Student: Here are the two sequences I'm starting from, first the target, a bacterial toxin of the RelE/ParE family, then the binder, a nanobody.
Target: MTFSILLDRRAIDDIQEAIDYYEENEPGLGSKFEDDLNNRLVTLSENPFFQIRYDNVRCLPLKIYPYMIHYSVNEKQKTIIVRSVLNTFKDPKNWGKL
Starting nanobody: QVQLQESGGGLVQAGGSLRLSCAASGRTFSNYVMGWFRQAPGKEREFVAAVNSDGSNTYNADSVKGRFTISRDNAKNTVSLQMNSLKPEDTAVYYCAANRLITHDADLWDYWGQGTQVTVSS

Backbone model:
Amino acid sequence: MTFSILLDRRAIDDIQEAIDYYEENEPGLGSKFEDDLNNRLVTLSENPFFQIRYDNVRCLPLKIYPYMIHYSVNEKQKTIIVRSVLNTFKDPKNWGKL
Amino acid sequence: QVQLQESGGGLVQAGGSLRLSCAASGRTFSNYVMGWFRQAPGKEREFVAAVNSDGSNTYNADSVKGRFTISRDNAKNTVSLQMNSLKPEDTAVYYCAANRLITHDADLWDYWGQGTQVTVSS
């Protein structure tokens, strides 16, 4: 059973910011970041039940780039809502409690 | 900009096969996730299948899994949808689409073709 992938506006903005950062660093890196992200999104669509980290939010790291997908799952509608995509080392205050 | 043109639609009997093709123009075709959506009369546009930028990973909606195969040829700037074991429920206008990100939300896809009609008769 596969889950539909939906993205919140915040996640879209996060992704665009990351793409811009990498593309400014080197032409073509933005596309490589997108490839890593898209491959991990496909992974989530096939198996979204990674550990809940806070509230109702689960996290999955990218494989190559130091970013984390923050998402929630609606099991009844079979959907994944990507809430944000954040640099792994850019920690909100509640991440510092780890 | 990316411009997309579908071809290969038509009338086919249930159980039959059909291959849709989508020709893309633009310098950055290989930077996009390519996908197919479909829209039956009176229904919202629904996700069918997607393929990542280099073709190494594909994703199908459950309703078409095992019957439809998406593929792309970046040298020819084309994406294809092989549709096997067609059912009357597959009757729809099929749209080729391009986006930087994979998502099932049609509203987030940046580029769209004009659509090609697929009709599956019983």
Where does the one sit on the other?

Tutor: The nanobody covers a strand of the target, Ser4 to Leu7, and the helices beside it. That surface is mixed: greasy side chains such as Ile12, Ile15, Leu37, Leu41 and Val42, acidic Glu34 and Asp35, and polar Asn38 and Asn39. CDR3 of the binder supplies most of the contacts, from Arg100 to Leu108. CDR2 adds Asn52, Ser53 and Tyr59, and framework Asp62 reaches target Thr2. Binder numbering simply counts along the chain.

Student: How are the edits judged?

Tutor: A structure prediction model supplies both the shapes and the verdicts; nothing here is measured in a lab. Each edit is compared with the parent sequence, the best design so far, and replaces it only if predicted to do better.

Student: Start with CDR3. Could p.Arg100Ser weaken the interaction with the target?

Tutor: Yes, it is predicted to weaken it, plainly. In the parent sequence, Arg100 packs on target Glu34 and forms a salt bridge with it, while its backbone hydrogen-bonds to target Asn38. Ser100 keeps only the backbone bond. The likely reason is charge: serine has none to offer Glu34. The parent sequence stays.

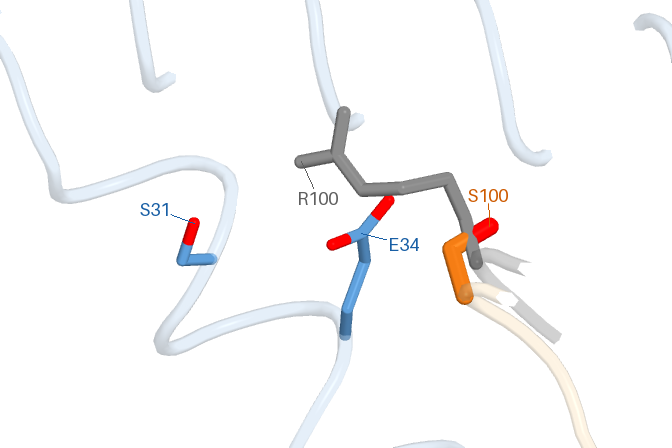
p.Arg100Ser, with the old side chain in gray, the new one in orange and target residues Ser31 and Glu34 in blue. These views use one predicted model apiece and draw its polar contacts as dashes; only those that persist from model to model count as bonds in the text.

Student: Is p.His104Tyr a gain-of-affinity substitution?

Tutor: No, it is predicted to reduce affinity, by a large margin. His104 packs on target Ser4 and Ile5, pairs backbone to backbone with Ile5, and adds a side-chain hydrogen bond to the Ile5 backbone. For Tyr104 the model finds no placement it trusts, so no new contacts can be read. Tyrosine's extra bulk may be what this spot against the strand cannot take. The parent sequence is unchanged.

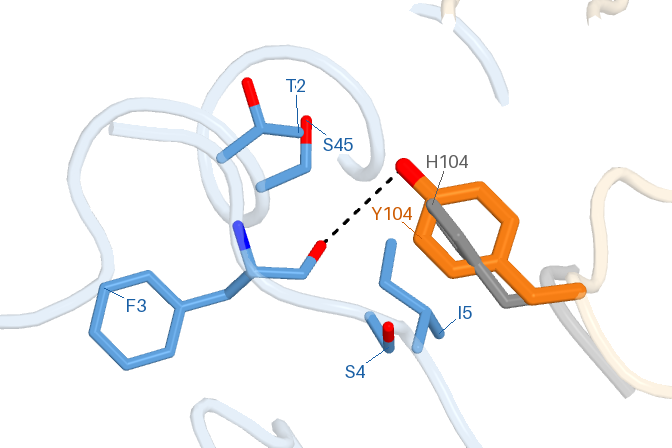
p.His104Tyr beside target residues Thr2, Phe3, Ser4, Ile5 and Ser45.

Student: Compare the p.Leu108Ile variant with the parent sequence: which binds the target more tightly?

Tutor: Neither, by prediction; they look equivalent. Leu108 packs on target Leu7 and Ile12, whereas Ile108 only grazes Ile12. Meanwhile the binder's Leu101 picks up packing on Leu7, which may make up for the loss. A tie doesn't displace the parent sequence.

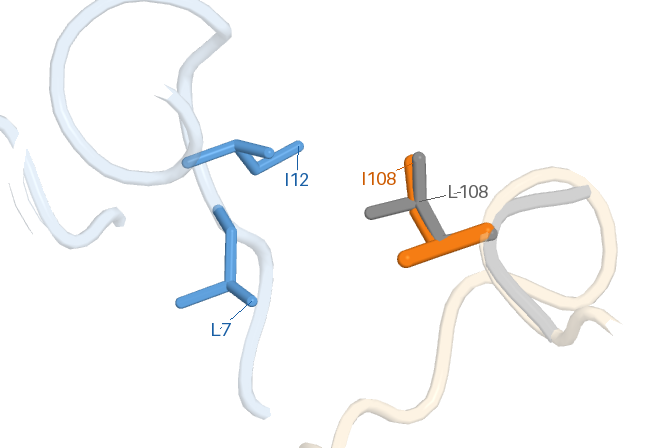
p.Leu108Ile beside target residues Leu7 and Ile12.

Student: Evaluate p.Leu108Phe at the same position: better binder, worse binder, or equivalent?

Tutor: Worse binder, according to the model. Phe108 still packs on target Ile12 but loses Leu7, and this time no other binder residue is seen taking over that contact. The larger aromatic ring probably fits less well here than leucine. Leu108 stays in the parent sequence.

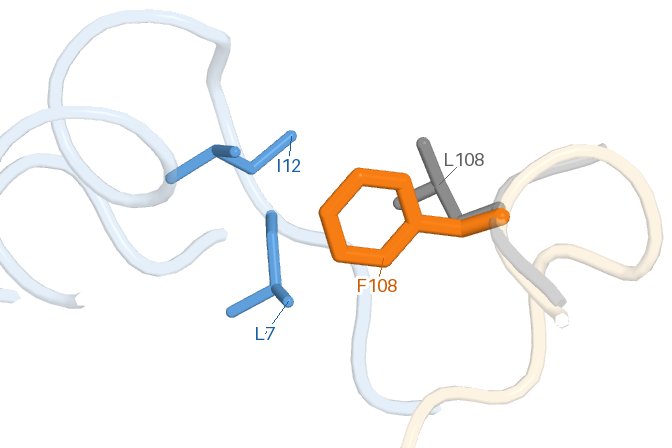
p.Leu108Phe beside target residues Leu7 and Ile12.

Student: Assess whether the p.Leu101Asn variant is likely to gain or lose affinity for the target.

Tutor: Likely to lose affinity, and the predicted drop is large. Leu101 packs on target Ile15, a greasy contact. Asn101 has no reliable modelled position, so its own contacts are unknown. Polarity is the probable problem: asparagine is a poor partner for an isoleucine. The parent sequence holds.

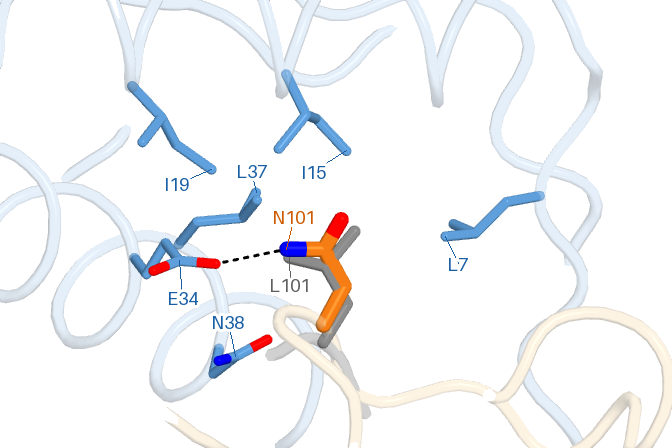
p.Leu101Asn beside target residues Leu7, Ile15, Ile19, Glu34, Leu37 and Asn38.

Student: Next, two edits together. Relative to the parent sequence, would p.Asn57Ala with p.Thr103Trp be expected to raise or lower binding?

Tutor: Lower it, most likely, and by a lot. Asn57, in CDR2, makes only light contact with target Asn39 and Val42. Thr103 does more: its side chain hydrogen-bonds to the backbone of target Ile5, and it packs on Leu7. Neither replacement is placed with confidence. Tryptophan's size is a plausible culprit, but the pair cannot show which edit does the damage. Neither is kept.

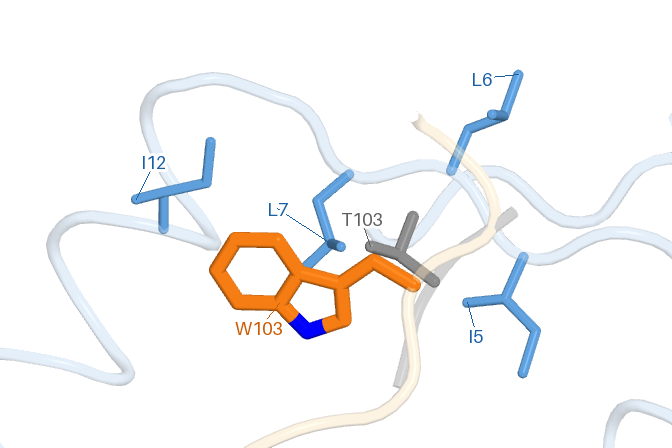
p.Thr103Trp beside target residues Ile5, Leu6, Leu7 and Ile12.

Student: Could p.Arg100Tyr with p.Thr103Val weaken the interaction with the target?

Tutor: Yes, a large weakening is predicted. The parent sequence has the Arg100 salt bridge to target Glu34 and the Thr103 hydrogen bond to the Ile5 backbone. The model cannot settle either new residue. Tyrosine lacks arginine's charge and valine's side chain cannot hydrogen-bond, so both edits may contribute; their shares stay unknown. The parent sequence remains.

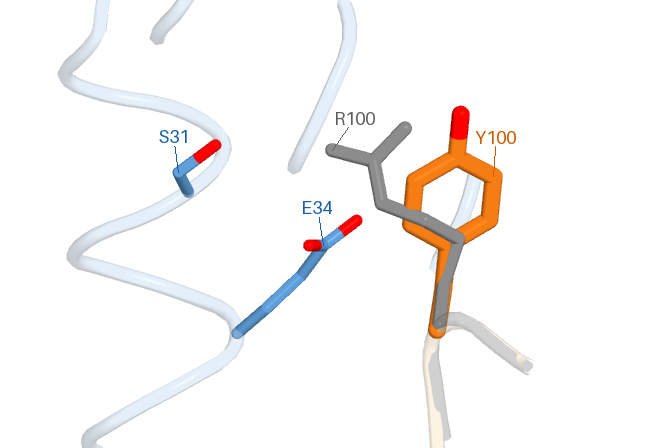
p.Arg100Tyr, laid onto the earlier design's pose, beside target residues Ser31 and Glu34.

Student: Is p.Thr103Ile with p.Asp105Val a gain-of-affinity change?

Tutor: No, the pair is predicted to reduce affinity severely. Thr103 has the contacts just described, while Asp105 only brushes target Ile5 and Leu6. Both new side chains are left without a dependable position. Isoleucine, like valine, cannot replace threonine's side-chain hydrogen bond, which may matter here, though this trial alone doesn't separate the two edits. Both are dropped.

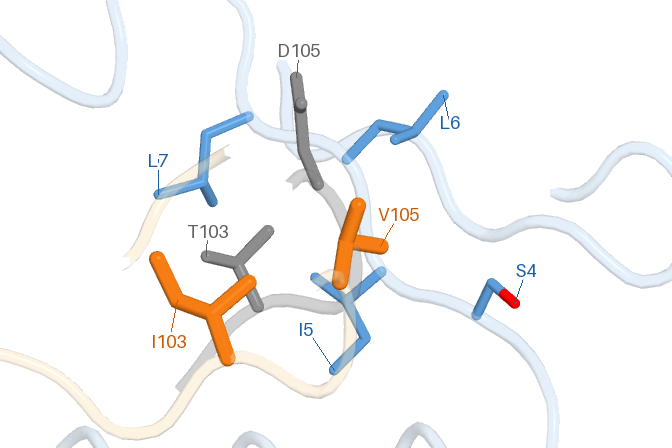
p.Thr103Ile and p.Asp105Val beside target residues Ser4, Ile5, Leu6 and Leu7.

Student: Compare the p.Arg100Thr variant with the parent sequence: which binds the target more tightly?

Tutor: The parent sequence does, by a wide predicted margin. Threonine, like serine, is uncharged and cannot form arginine's salt bridge with target Glu34. Yet the fall is larger than for p.Arg100Ser, and the contacts don't say why, because Thr100 has no trustworthy placement. Arg100 stays.

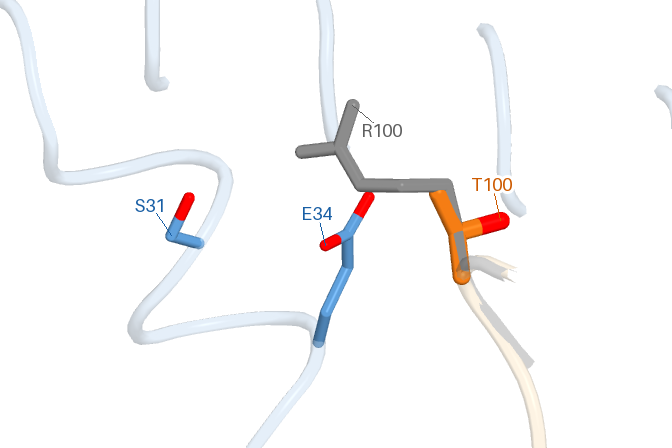
p.Arg100Thr, laid onto the earlier design's pose, beside target residues Ser31 and Glu34.

Student: Evaluate p.Leu101Pro: better binder, worse binder, or equivalent?

Tutor: Far worse binder, in the model's estimate. The packing of Leu101 on target Ile15 is again what is at stake, and Pro101 cannot be positioned with confidence. Proline is nonpolar, so polarity isn't the issue this time; its smaller, rigid ring may simply be a poor stand-in for leucine. The parent sequence carries on.

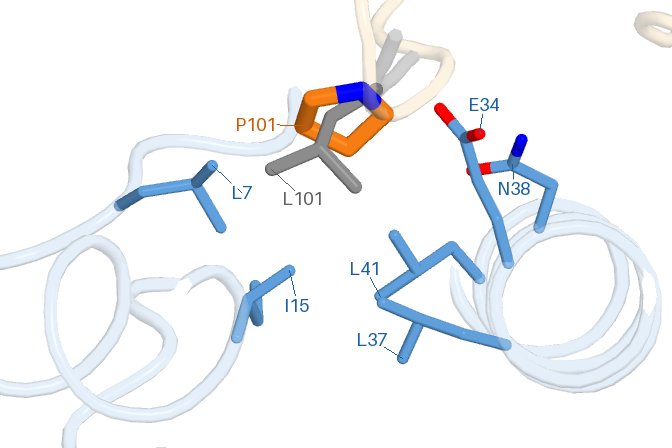
p.Leu101Pro beside target residues Leu7, Ile15, Glu34, Leu37, Asn38 and Leu41.

Student: Now p.Thr103Ile on its own. Is it likely to gain or lose affinity?

Tutor: Likely to lose affinity, with a large predicted drop. This isolates the edit seen earlier beside p.Asp105Val: isoleucine at 103 is enough to cause a severe loss by itself. The new side chain again lacks a clear position. The likeliest reason is the missing side-chain hydrogen bond to the backbone of target Ile5. Thr103 is retained.

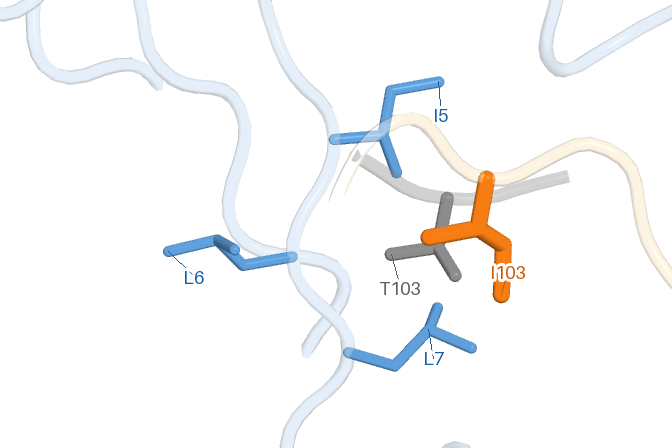
p.Thr103Ile beside target residues Ile5, Leu6 and Leu7.

Student: Relative to the parent sequence, would p.Arg100Tyr with p.Leu101Pro be expected to raise or lower binding?

Tutor: Lower it, most likely, and heavily. Arg100 would give up its charge next to target Glu34, and Leu101 its packing on Ile15. Neither replacement has a credible modelled position. p.Leu101Pro alone is already predicted to be very harmful, so this trial says little about what tyrosine adds. The parent sequence is still the one to edit.

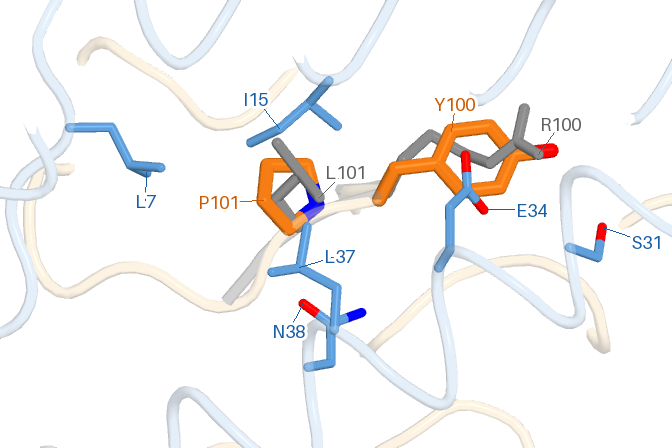
p.Arg100Tyr and p.Leu101Pro, laid onto the earlier design's pose, beside target residues Leu7, Ile15, Ser31, Glu34, Leu37 and Asn38.

Student: Could p.Tyr59Pro with p.Leu101Gln weaken the interaction with the target?

Tutor: Yes, and the predicted loss is large. Tyr59, in CDR2, packs on target Thr2 and Ser45, and its side chain hydrogen-bonds to the backbone of Phe3. Proline has neither the aromatic ring nor the hydroxyl. Gln101 puts a polar side chain where Leu101 met Ile15. Both residues are poorly resolved in the model, and the blame can't be divided. Neither edit is adopted.

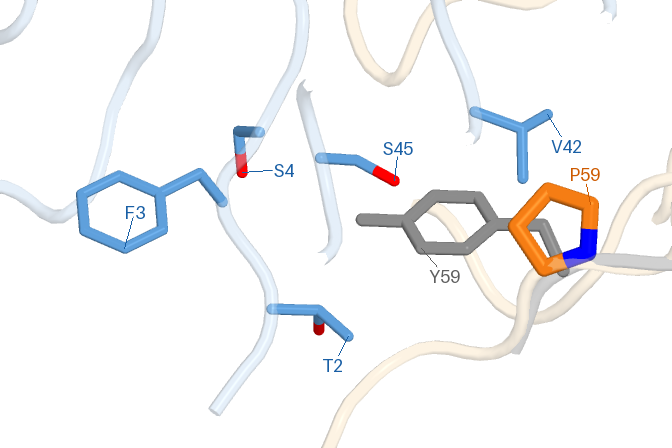
p.Tyr59Pro beside target residues Thr2, Phe3, Ser4, Val42 and Ser45.

Student: Is p.Asn31Ser with p.Ile102Asn a gain-of-affinity change?

Tutor: No, the prediction is a plain loss of affinity. Asn31, in CDR1, lightly touches target Ser31 and Glu34. Ile102 packs on target Asn38 and hydrogen-bonds to it through its backbone. The model is unsure where both new side chains go. Losing isoleucine's greasy bulk may hurt, but the trial doesn't isolate it. The parent sequence stands.

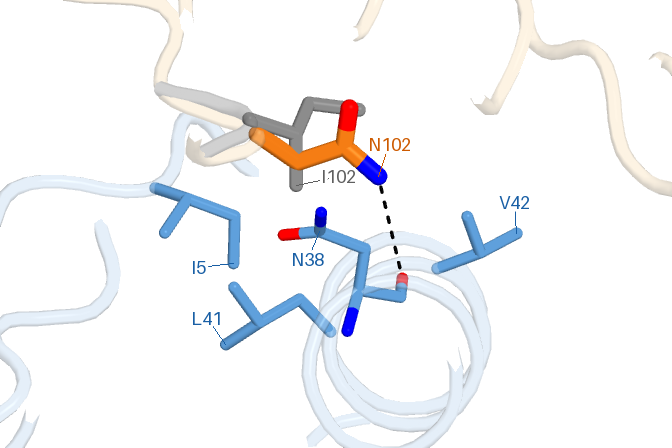
p.Ile102Asn beside target residues Ile5, Asn38, Leu41 and Val42.

Student: Compare the p.Leu108Arg variant with the parent sequence: which binds the target more tightly?

Tutor: Neither; they are predicted to be about equal. Arg108 still packs on target Ile12, and its side chain hydrogen-bonds to the backbone of Leu7. The binder's Leu101 also gains packing on Leu7. Against that, Arg108 sits near target Arg9, and like charges repel, so gains and costs may cancel. Leu108 is kept.

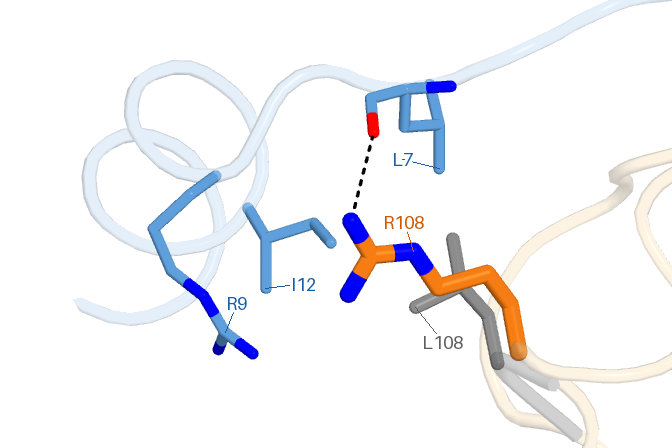
p.Leu108Arg beside target residues Leu7, Arg9 and Ile12.

Student: Back to CDR2. Evaluate p.Asn52Ile with p.Asn57Ser: better binder, worse binder, or equivalent?

Tutor: Better binder, and by a large predicted margin. Asn52 hydrogen-bonds to target Asn39, while Asn57 barely reaches Asn39 and Val42. After the edits, Ser57 makes the bond to Asn39 and packs on Val42; Ile52 only skims Asn38, Asn39 and Val42. Elsewhere, the binder's Asp62 gains a salt bridge with target Lys78, and Leu101 packs on Leu7 as well as Ile15. A small polar serine seems to suit position 57, but the edits aren't separated. Both enter the parent sequence.

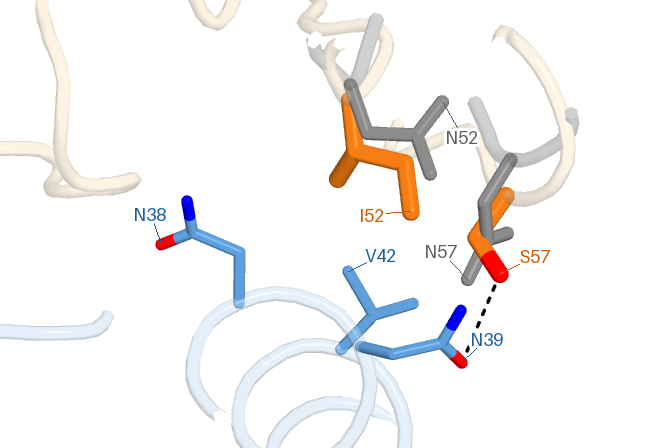
p.Asn52Ile and p.Asn57Ser beside target residues Asn38, Asn39 and Val42.

Student: On that new parent sequence, is p.Leu101Lys with p.Leu108Asp likely to gain or lose affinity?

Tutor: Likely to lose affinity, with a large predicted fall. Leu101 packs on target Leu7 and Ile15, and Leu108 on Leu7 and Ile12. The edits put two charges against that greasy patch, a probable mismatch. Neither new side chain is confidently located, and the trial can't apportion the harm. The parent sequence keeps both leucines.

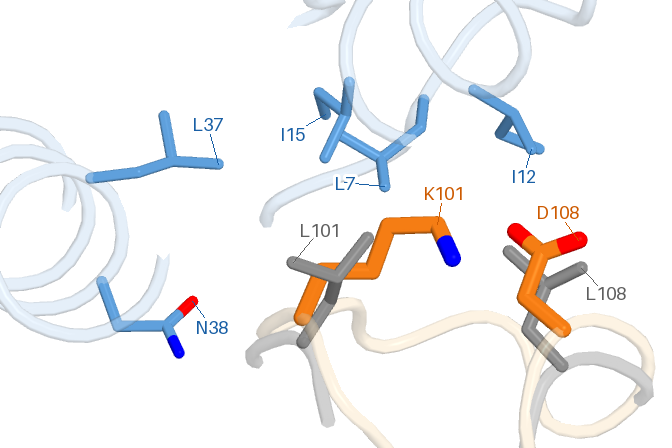
p.Leu101Lys and p.Leu108Asp beside target residues Leu7, Ile12, Ile15, Leu37 and Asn38.

Student: Relative to the parent sequence, would p.His104Asn be expected to raise or lower binding?

Tutor: Raise it, most likely, by a plain margin. Asn104 repeats what His104 does: packing on target Ser4, backbone pairing with Ile5, and a side-chain hydrogen bond to the Ile5 backbone. The one listed gain is elsewhere, where the binder's Asp62 now packs on target Met1. Asparagine's smaller polar side chain may suit the spot, but the contacts don't fully explain the improvement. The edit joins the parent sequence.

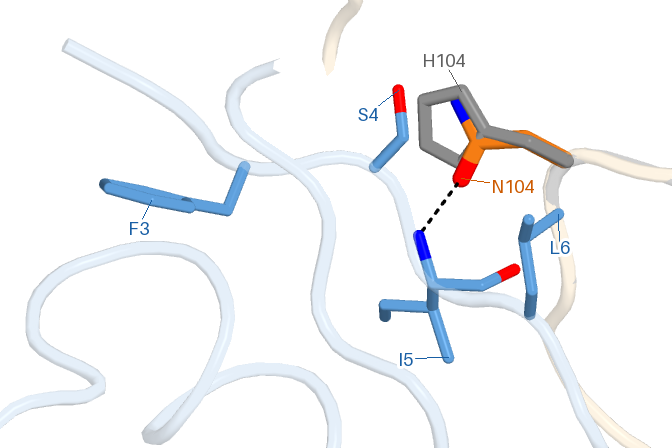
p.His104Asn beside target residues Phe3, Ser4, Ile5 and Leu6.

Student: So which design is best overall?

Tutor: The one carrying p.Asn52Ile, p.Asn57Ser and p.His104Asn, predicted to bind far better than the starting nanobody.
Final nanobody: QVQLQESGGGLVQAGGSLRLSCAASGRTFSNYVMGWFRQAPGKEREFVAAVISDGSSTYNADSVKGRFTISRDNAKNTVSLQMNSLKPEDTAVYYCAANRLITNDADLWDYWGQGTQVTVSS

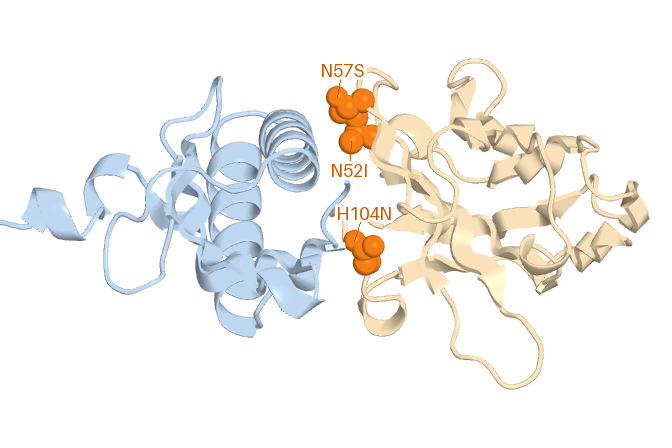
The whole final complex, target in pale blue and binder in pale orange, with the side chains that differ from the start as orange spheres.

Student: What does this target want from a binder?

Tutor: The predictions favor a CDR3 that alternates between charged, greasy and polar side chains. At 100, keep arginine to face target Glu34; both uncharged replacements tried alone lose. At 101, keep leucine against Ile15 and Leu7; asparagine and proline each fail alone, and glutamine and lysine fail in pairs. At 103, threonine's hydrogen bond to the target strand looks valuable, and isoleucine alone is very costly. At 104, favor a modest polar side chain such as asparagine, and avoid tyrosine.

Student: And the more forgiving positions?

Tutor: Position 108 accepts leucine, isoleucine or arginine about equally, but phenylalanine is worse; aspartate is tried only alongside a lysine at 101, so its own effect is unknown. In CDR2, serine at 57 with isoleucine at 52 is favored as a pair. Tyr59 and Ile102 look worth keeping for their contacts, though each is tested only in company. Whether any of these designs truly binds is still unknown.